Student: The target is a CBM-cenC domain-containing protein from Bacillota, and the binder is a 72-residue minibinder. Here are the two starting sequences.
Target: MSKKGKQQHNITGPAAWQTMSAGVRKSKEYYKKDKAGWGKIFGEVDIVSTDNEESQVETEGVKKNYFARFLSPMSGIVQAVQTQIKPEQRYEVGFDVATSSRAGVLATTVTFFNDAKKPVGLPSSTGVKLSTLEPDSYSPVSFVTRPAPEGAVSAQLTFTVFGAEYQKVVDLDKVALKEIS
Starting binder: QLSLDDDIIEEFLELLIKMLKDNKEKGKQFLKIFIKLHFNDDSKKEFKKKVKKFFIKNGYPEFLDDVLEVFD

In silico complex, binder last:
Amino acid sequence: MSKKGKQQHNITGPAAWQTMSAGVRKSKEYYKKDKAGWGKIFGEVDIVSTDNEESQVETEGVKKNYFARFLSPMSGIVQAVQTQIKPEQRYEVGFDVATSSRAGVLATTVTFFNDAKKPVGLPSSTGVKLSTLEPDSYSPVSFVTRPAPEGAVSAQLTFTVFGAEYQKVVDLDKVALKEIS
Amino acid sequence: QLSLDDDIIEEFLELLIKMLKDNKEKGKQFLKIFIKLHFNDDSKKEFKKKVKKFFIKNGYPEFLDDVLEVFD
């Protein structure tokens, strides 16, 4: 649906990182599970590929490194968590963030869902004030979720940027969620 | 900290007021999306209380009804 006019670029890579341009235009689509990766919920966000030396070894399974670039002062993305969700399990969320913005917040939330696709339990969130980050490099951020509640079978991971400076980007990379003992 | 801190919430609400002054329907839509992304039915009850308190304290009664109805 959405297209960049004369642009011929295609983002190729693991399904988990591809931008769902069509999904970004309707707010209800941000909670649908898709098989491809990040859903853009609002604002302007690009999923940007980088060169990756490991791609030369695994042609069929080429892993392309992608990062999310939040281009607007208010923007949000969501992804269905690929990890099997187990009740009572806690998960560590980790990511790298880079920005030169001296204002605004990156808010991150994990929400657990039951088999009827309804949220269960309290979500686990953290907020990062962008002004506290070193402007020339990625800063690692992590937090540990609440234990997944009874009935939890899946989860969504959401990132929202708000209040960022105009013409400053927020780059998000190396997003991972893993079980912890 | 497993919930958004009060200072993060206040920063969001200050931005929301600016958006509501510019375009009320866009501000309400932004609030609705933010709630869906970061809260569930239980935690949004506490968020609703903070929103009400903030708008009353900061003197924006003209937006209060519109903002609170987003939580319905």
């Amino acid at each position: 649906m959405s297209k960049k006019g004369k642009q011929q670029h295609n983002i190729t890579g693991p399904a988990a990182w591809q931008t769902m341009s069509a999904g970004v235009r309707k707010s209800k689509e941000y909670y649908k599970k898709d098989k491809a990766g990040w859903g853009k919920i609002f604002g302007e966000v690009d999923i940007v590929s980088t060169d990756n030396e490991e791609s030369q070894v695994e042609t069929e399974g080429v892993k392309k490194n992608y990062f999310a670039r939040f281009l607007s002062p208010m923007s949000g993305i969501v992804q269905a968590v690929q990890t099997q969700i187990k009740p009572e399990q806690r998960y560590e969320v980790g990511f790298d963030v880079a920005t030169s913005s001296r204002a605004g917040v990156l808010a991150t939330t994990v929400t657990f869902f039951n088999d009827a696709k309804k949220p269960v339990g309290l979500p686990s969130s953290t907020g990062v004030k962008l002004s506290t980050l070193e402007p020339d490099s990625y800063s690692p951020v992590s937090f540990v979720t609440r234990p997944a509640p009874e009935g939890a079978v899946s989860a969504q991971l959401t990132f929202t940027v708000f209040g960022a400076e105009y013409q400053k980007v927020v780059d998000l990379d190396k997003v991972a969620l893993k079980e912890i003992s | 900290q497993l919930s958004l801190d009060d200072d993060i919430i206040e920063e969001f609400l200050e931005l929301l007021i600016k958006m509501l002054k510019d375009n009320k329907e866009k501000g309400k839509q932004f609030l609705k999306i933010f709630i869906k992304l970061h809260f569930n039915d239980d935690s949004k009850k506490e968020f609703k209380k903070k929103v009400k308190k903030f708008f009353i304290k900061n003197g924006y009664p003209e937006f209060l009804d519109d903002v609170l109805e987003v939580f319905d």
How does this first design sit on the target?

Tutor: It lays a loop and two helices across the target's strands. Near the binder's start, Leu2 pairs with target Ser125 through a backbone-to-backbone hydrogen bond, and Leu4 rests against Ser125 and Thr126. On helix 1, Asp7 forms a salt bridge with target Lys129, Ile8 and Glu11 lie against Val105, and Phe12 and Leu15 reach Phe162, with Leu15 also meeting Met74. On helix 2, Phe30 covers Phe42 and Met74, Ile33 covers Phe42, Phe34 meets Phe162, and Leu37 meets Ile41 and Thr158. His38 hydrogen-bonds to Thr109 and Thr160, and in the loop after it Asn40 hydrogen-bonds to the backbone of Gly121. All of this, poses and rankings alike, is computed rather than measured, so real experiments could disagree. This design is our first baseline, and a mutant replaces it only if it ranks better.

Student: Let me start at the edge, on helix 3. What does D42Y do?

Tutor: The model sees no real difference in binding, so the baseline stays. Asp42 only grazes target Leu122, while Tyr42 settles against neighbouring Gly121. That swaps one small edge contact for another, which probably explains why so large a change in side chain matters so little.

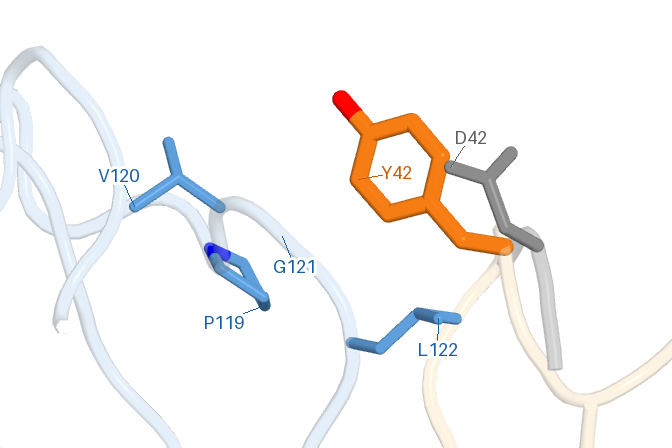
Close-up of D42Y, with the old side chain in gray, the new one in orange and target residues Pro119, Val120, Gly121 and Leu122 in blue. Throughout, dashed lines are the polar contacts of just the one model drawn; the discussion ignores those that don't recur across predictions.

Student: Now the loop before helix 1. What about L4D?

Tutor: This mutant is much less likely to bind, by the model, and is dropped. Leu4 lies against target Ser125 and Thr126; Asp4 keeps no lasting contact with the target. Leu2 now touches Ala107 and Ser125, but the salt bridge between Asp7 and target Lys129 disappears. A likely reason is that a short, charged side chain cannot stand in for leucine's greasy contact.

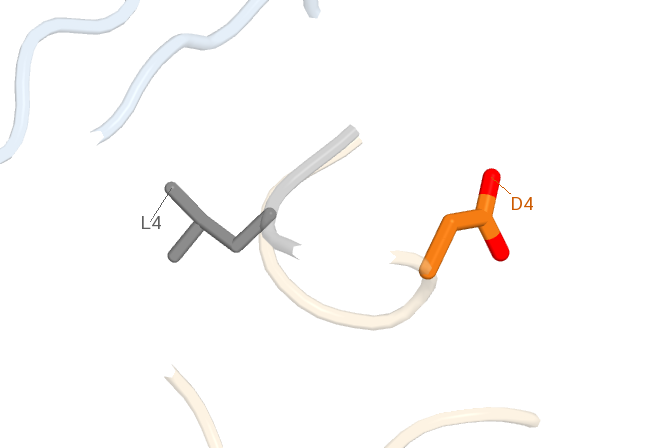
Close-up of L4D, with the old binder laid onto the new pose and no target residue close enough to be drawn.

Student: And I8Q, on helix 1?

Tutor: It is predicted to impair binding severely, so the baseline is unchanged. Ile8 sits against target Val105 and Lys129. For Gln8 the model settles on no trustworthy pose, so there are no new contacts to read. Putting a polar amide where a greasy side chain met Val105 may be part of the problem.

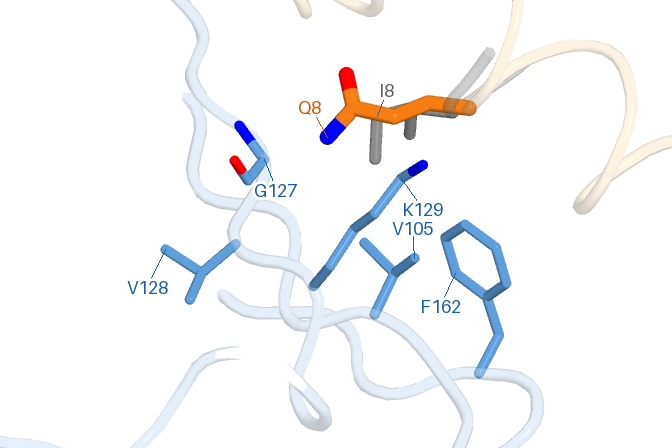
Close-up of I8Q, with the mutant laid onto the earlier design's pose and target residues Val105, Gly127, Val128, Lys129 and Phe162 drawn.

Student: Moving to helix 2, what happens with L37Y?

Tutor: A large predicted gain, and this mutant becomes the new baseline. Leu37 touches target Ile41 and Thr158. Tyr37 keeps both and adds Val78, while the binder's Ile33 also picks up Met20. The bigger aromatic ring probably covers more of this strand surface, and its hydroxyl is at ease near a threonine.

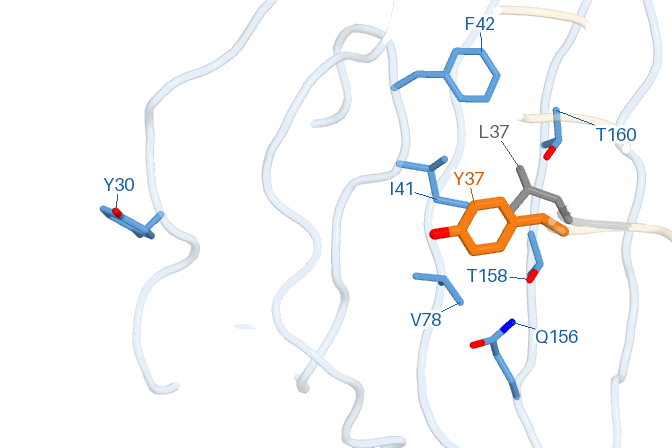
Close-up of L37Y, with target residues Tyr30, Ile41, Phe42, Val78, Gln156, Thr158 and Thr160 drawn.

Student: With Tyr37 in place, I return to position 8. How does I8L fare?

Tutor: It comes out behind in the prediction, plainly though not drastically, and is not kept. The contacts don't explain it: Ile8 meets target Val105 and Gly127, and Leu8 holds both and adds Lys129, while Phe34 gains Thr160. The two side chains are equal in size and greasiness and differ only in branching, so shape may matter here, but that is a guess.

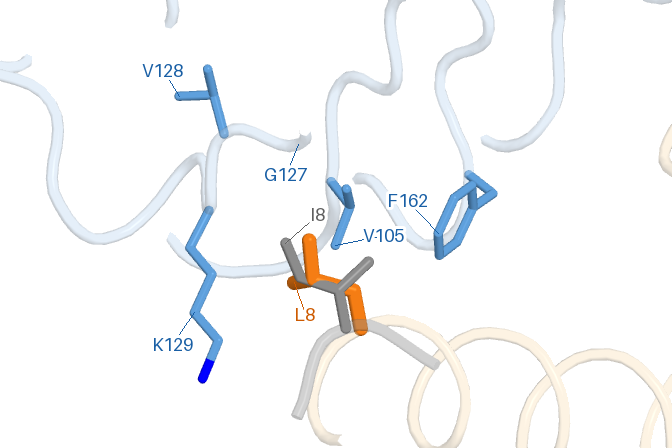
Close-up of I8L, with target residues Val105, Gly127, Val128, Lys129 and Phe162 drawn.

Student: Position 4 again, this time with a greasy replacement: L4M?

Tutor: Predicted binding is about level, and the baseline stays. Leu4 reaches target Ala107, Ser125 and Thr126, whereas Met4 holds only Ser125. Around it, Leu2 loses its backbone hydrogen bond with Ser125 and its contacts with Ser124 and Thr145. In exchange, the side chain of Ser3 hydrogen-bonds to the backbone of Pro123 and Ser125, and Phe30 reaches Phe162. These gains and losses may roughly cancel, and methionine is at least still greasy, unlike aspartate.

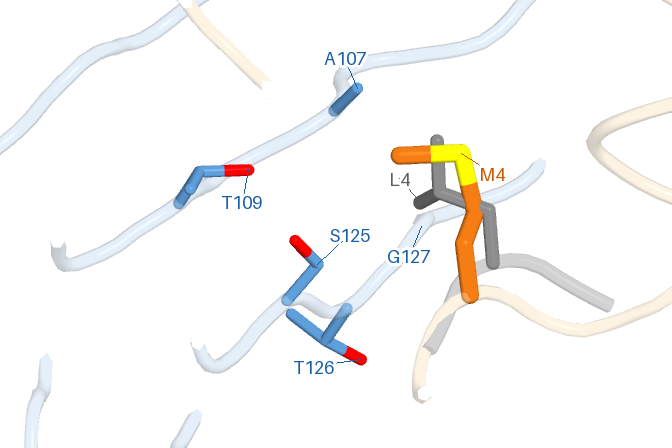
Close-up of L4M, with target residues Ala107, Thr109, Ser125, Thr126 and Gly127 drawn.

Student: What if position 8 is simply cut short, with I8A?

Tutor: That is expected to hurt badly, and the mutant is discarded. Ile8 touches target Val105 and Gly127; Ala8 keeps Val105 alone. The salt bridge from Asp7 to Lys129 is lost too, although Ser3 gains a backbone-to-backbone hydrogen bond with Ser125. Alanine is probably too small to fill the space isoleucine occupies.

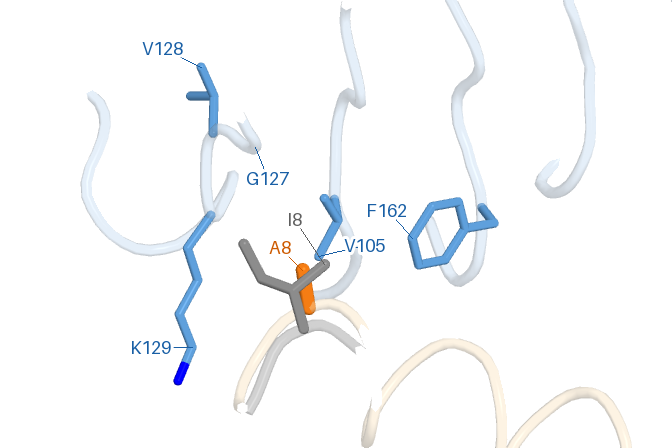
Close-up of I8A, with target residues Val105, Gly127, Val128, Lys129 and Phe162 drawn.

Student: Next, the loop after helix 2. What does F39E do?

Tutor: By the model, this mutant is far less likely to bind, so nothing carries forward. Yet Phe39 makes only a faint contact with target Pro123, and Glu39 gives no pose firm enough to interpret. So slight a contact doesn't account for so large a loss, and the cause stays open.

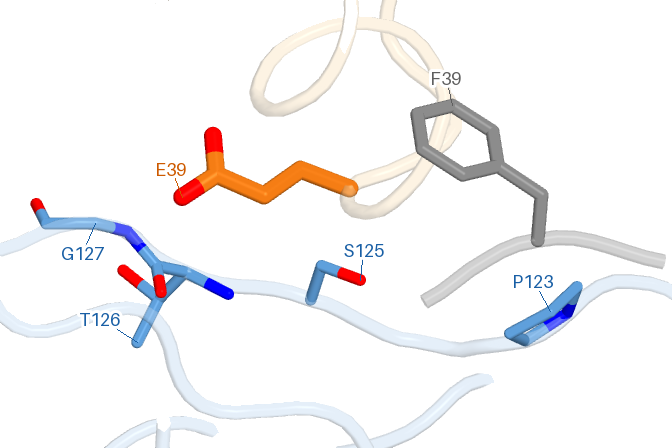
Close-up of F39E, with the mutant laid onto the earlier design's pose and target residues Pro123, Ser125, Thr126 and Gly127 drawn.

Student: Back on helix 1, what about L15F?

Tutor: It comes out ahead in the prediction, by a clear margin, and becomes the baseline. Leu15 sits on target Met74 and Phe162; Phe15 keeps both and extends to Pro73 and Gly163. In the loop, Ser3 now hydrogen-bonds to the backbone of Pro123 and touches Ser124 and Ser125, while Leu2 gives up its backbone bond to Ser125 and its contacts with Ser124 and Thr145. The wider aromatic ring likely covers more of this greasy patch.

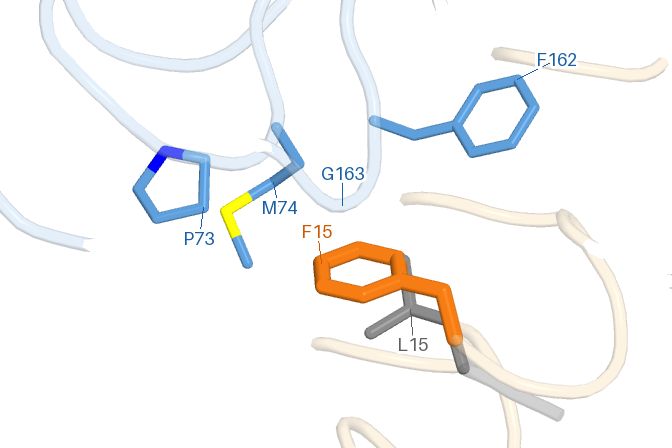
Close-up of L15F, with target residues Pro73, Met74, Phe162 and Gly163 drawn.

Student: On this baseline, is Tyr37 replaceable? Try Y37N.

Tutor: The model predicts weaker binding, so Tyr37 stays. Tyr37 now spans target Ile41, Val78, Gln156 and Thr158, and Asn37 retains only Ile41 and Thr158. Nearby, Lys26 lets go of Phe42 and Ile33 lets go of Ile41. Asparagine is polar but small, and it lacks the ring that probably does much of the covering.

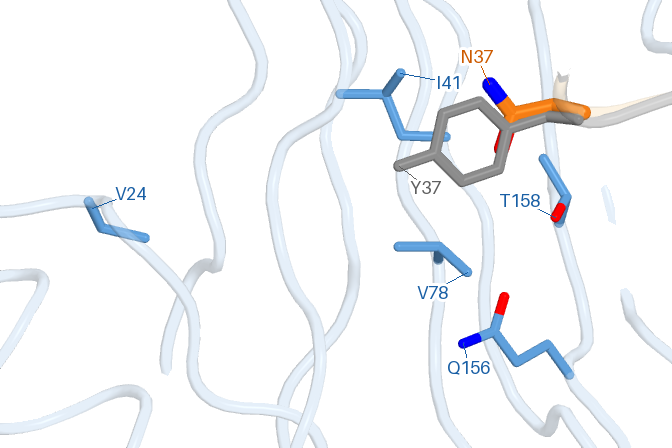
Close-up of Y37N, with target residues Val24, Ile41, Val78, Gln156 and Thr158 drawn.

Student: And Y37L, which puts the original leucine back?

Tutor: A large predicted loss, so the baseline holds. Leu37 touches Ile41, Phe42 and Thr158 but misses Val78 and Gln156. Elsewhere, Glu11 loses Phe162, Lys26 loses Phe42 and Phe30 loses Thr160. Leucine is greasy but has no ring or hydroxyl, so tyrosine's mix of aromatic surface and polarity seems to be what suits this spot.

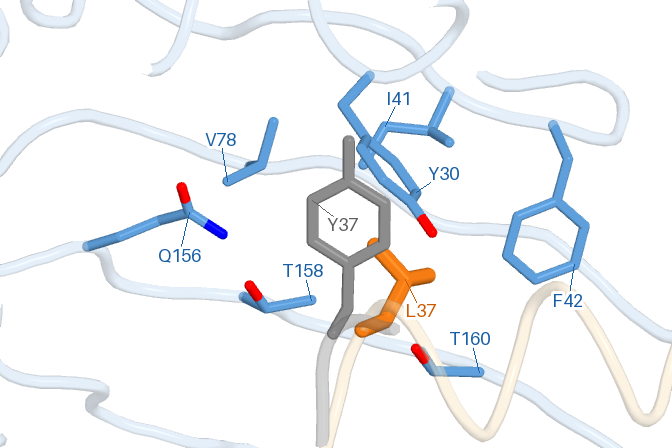
Close-up of Y37L, with target residues Tyr30, Ile41, Phe42, Val78, Gln156, Thr158 and Thr160 drawn.

Student: One turn of interest is the middle of helix 2. What does F30L do?

Tutor: It is predicted to impair binding, and Phe30 remains. Phe30 covers target Phe42, Met74, Thr160 and Phe162, while Leu30 covers just Met74 and Phe162. The Asp7 to Lys129 salt bridge also goes, along with Ser3's contact with Ser124 and Glu11's with Phe162; Ile8 gains Val128 and Glu11 gains Gly104. The smaller, non-aromatic side chain probably leaves part of the patch uncovered.

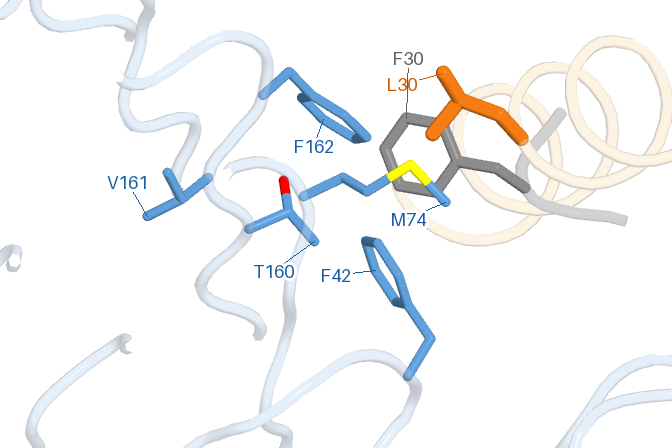
Close-up of F30L, with target residues Phe42, Met74, Thr160, Val161 and Phe162 drawn.

Student: What about K36Y, also on helix 2?

Tutor: No meaningful change in predicted binding, and the baseline stands. Lys36 has no lasting contact with the target, and Tyr36 merely brushes Arg25 and Lys26. Ser3 loses Ser124 and Glu11 loses Phe162. An aromatic ring likely helps little where it finds so little surface to cover.

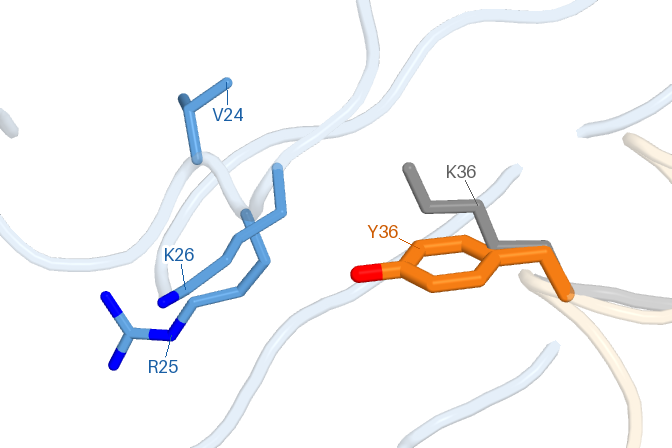
Close-up of K36Y, with target residues Val24, Arg25 and Lys26 drawn.

Student: And S3P, in the first loop?

Tutor: The prediction puts it level with the baseline, which is kept. The side chain of Ser3 hydrogen-bonds to the backbone of target Pro123 and touches Ser124 and Ser125. Pro3 has no hydroxyl to make that bond and simply rests on Pro123. The model evidently doesn't lean heavily on the lost bond.

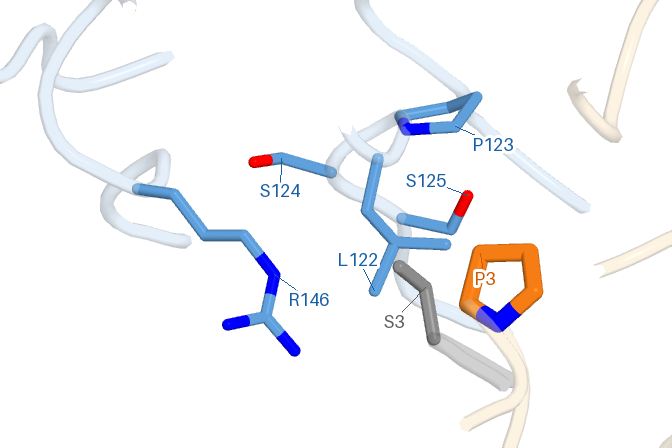
Close-up of S3P, with target residues Leu122, Pro123, Ser124, Ser125 and Arg146 drawn.

Student: How does F34A, on helix 2, turn out?

Tutor: Binding is expected to suffer greatly, so Phe34 is retained. Phe34 lies on target Thr160 and Phe162, and Ala34 has no steady contact at all. Asp7 loses both its contact and its salt bridge with Lys129, and Ser3 loses Ser124, while Glu11 gains Gly104. Removing a whole aromatic ring probably leaves a hole in the greasy centre.

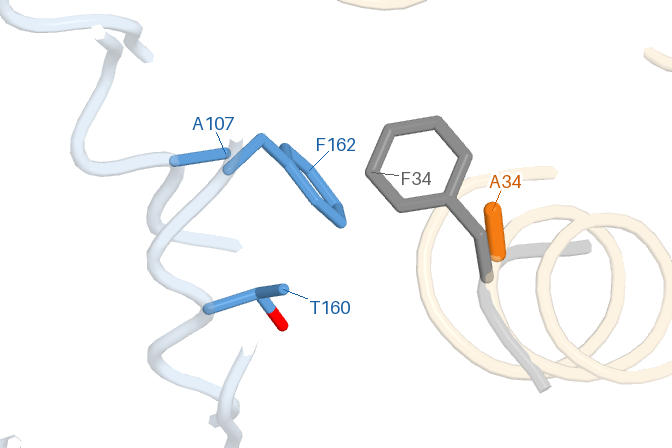
Close-up of F34A, with target residues Ala107, Thr160 and Phe162 drawn.

Student: And I33K, one position earlier?

Tutor: This one is a near tie in the prediction, and the baseline is unchanged. Ile33 sits against target Ile41 and Phe42; Lys33 only skims them, and Ser3 loses Ser124. The contacts alone would suggest a cost, but the model shows none worth noting.

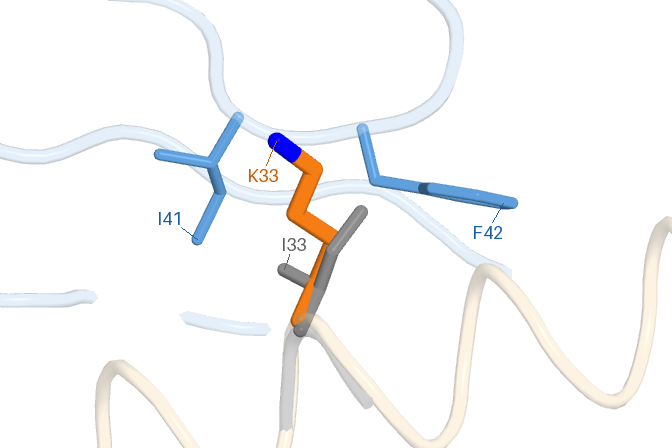
Close-up of I33K, with target residues Ile41 and Phe42 drawn.

Student: So which design stands at the top, and how does it compare with the start?

Tutor: The best is the starting design carrying L15F/L37Y, and it is far more likely to bind than the start, by the model. Its predicted interface is confident.
Best design: QLSLDDDIIEEFLEFLIKMLKDNKEKGKQFLKIFIKYHFNDDSKKEFKKKVKKFFIKNGYPEFLDDVLEVFD

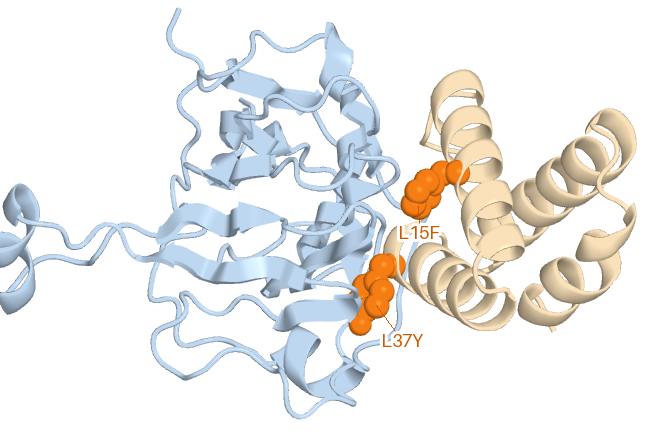
The whole final complex, with the target in pale blue, the binder in pale orange and the side chains that differ from the start as orange spheres.

Student: What, then, does this target want from a binder?

Tutor: The predictions favor broad aromatic side chains over its greasy strand surface. Phenylalanine suits positions 15, 30 and 34, around target Met74 and Phe162: leucine ranks lower at 15 and 30, and alanine much lower at 34. Position 37 favors tyrosine, beside Ile41, Val78, Gln156 and Thr158, with asparagine behind and leucine far behind.

Position 8, against Val105, favors isoleucine. Leucine, alanine and glutamine all lose there, and leucine's loss isn't explained by contacts. Position 4 accepts leucine or methionine, but not aspartate. Phe39 is best left alone, since glutamate costs a great deal there for reasons the contacts don't show.

Positions 3, 33, 36 and 42 tolerate the replacements tried, so they offer room for change but no predicted gain so far. Asp7's salt bridge with Lys129 and His38's hydrogen bonds to Thr109 and Thr160 look worth keeping, though neither residue is itself tested. The salt bridge vanishes in several losing mutants, but always alongside other changes, so its own share is unknown. Above all, avoid placing small or charged side chains where a greasy one covers the target, while remembering that I33K shows this isn't a strict rule.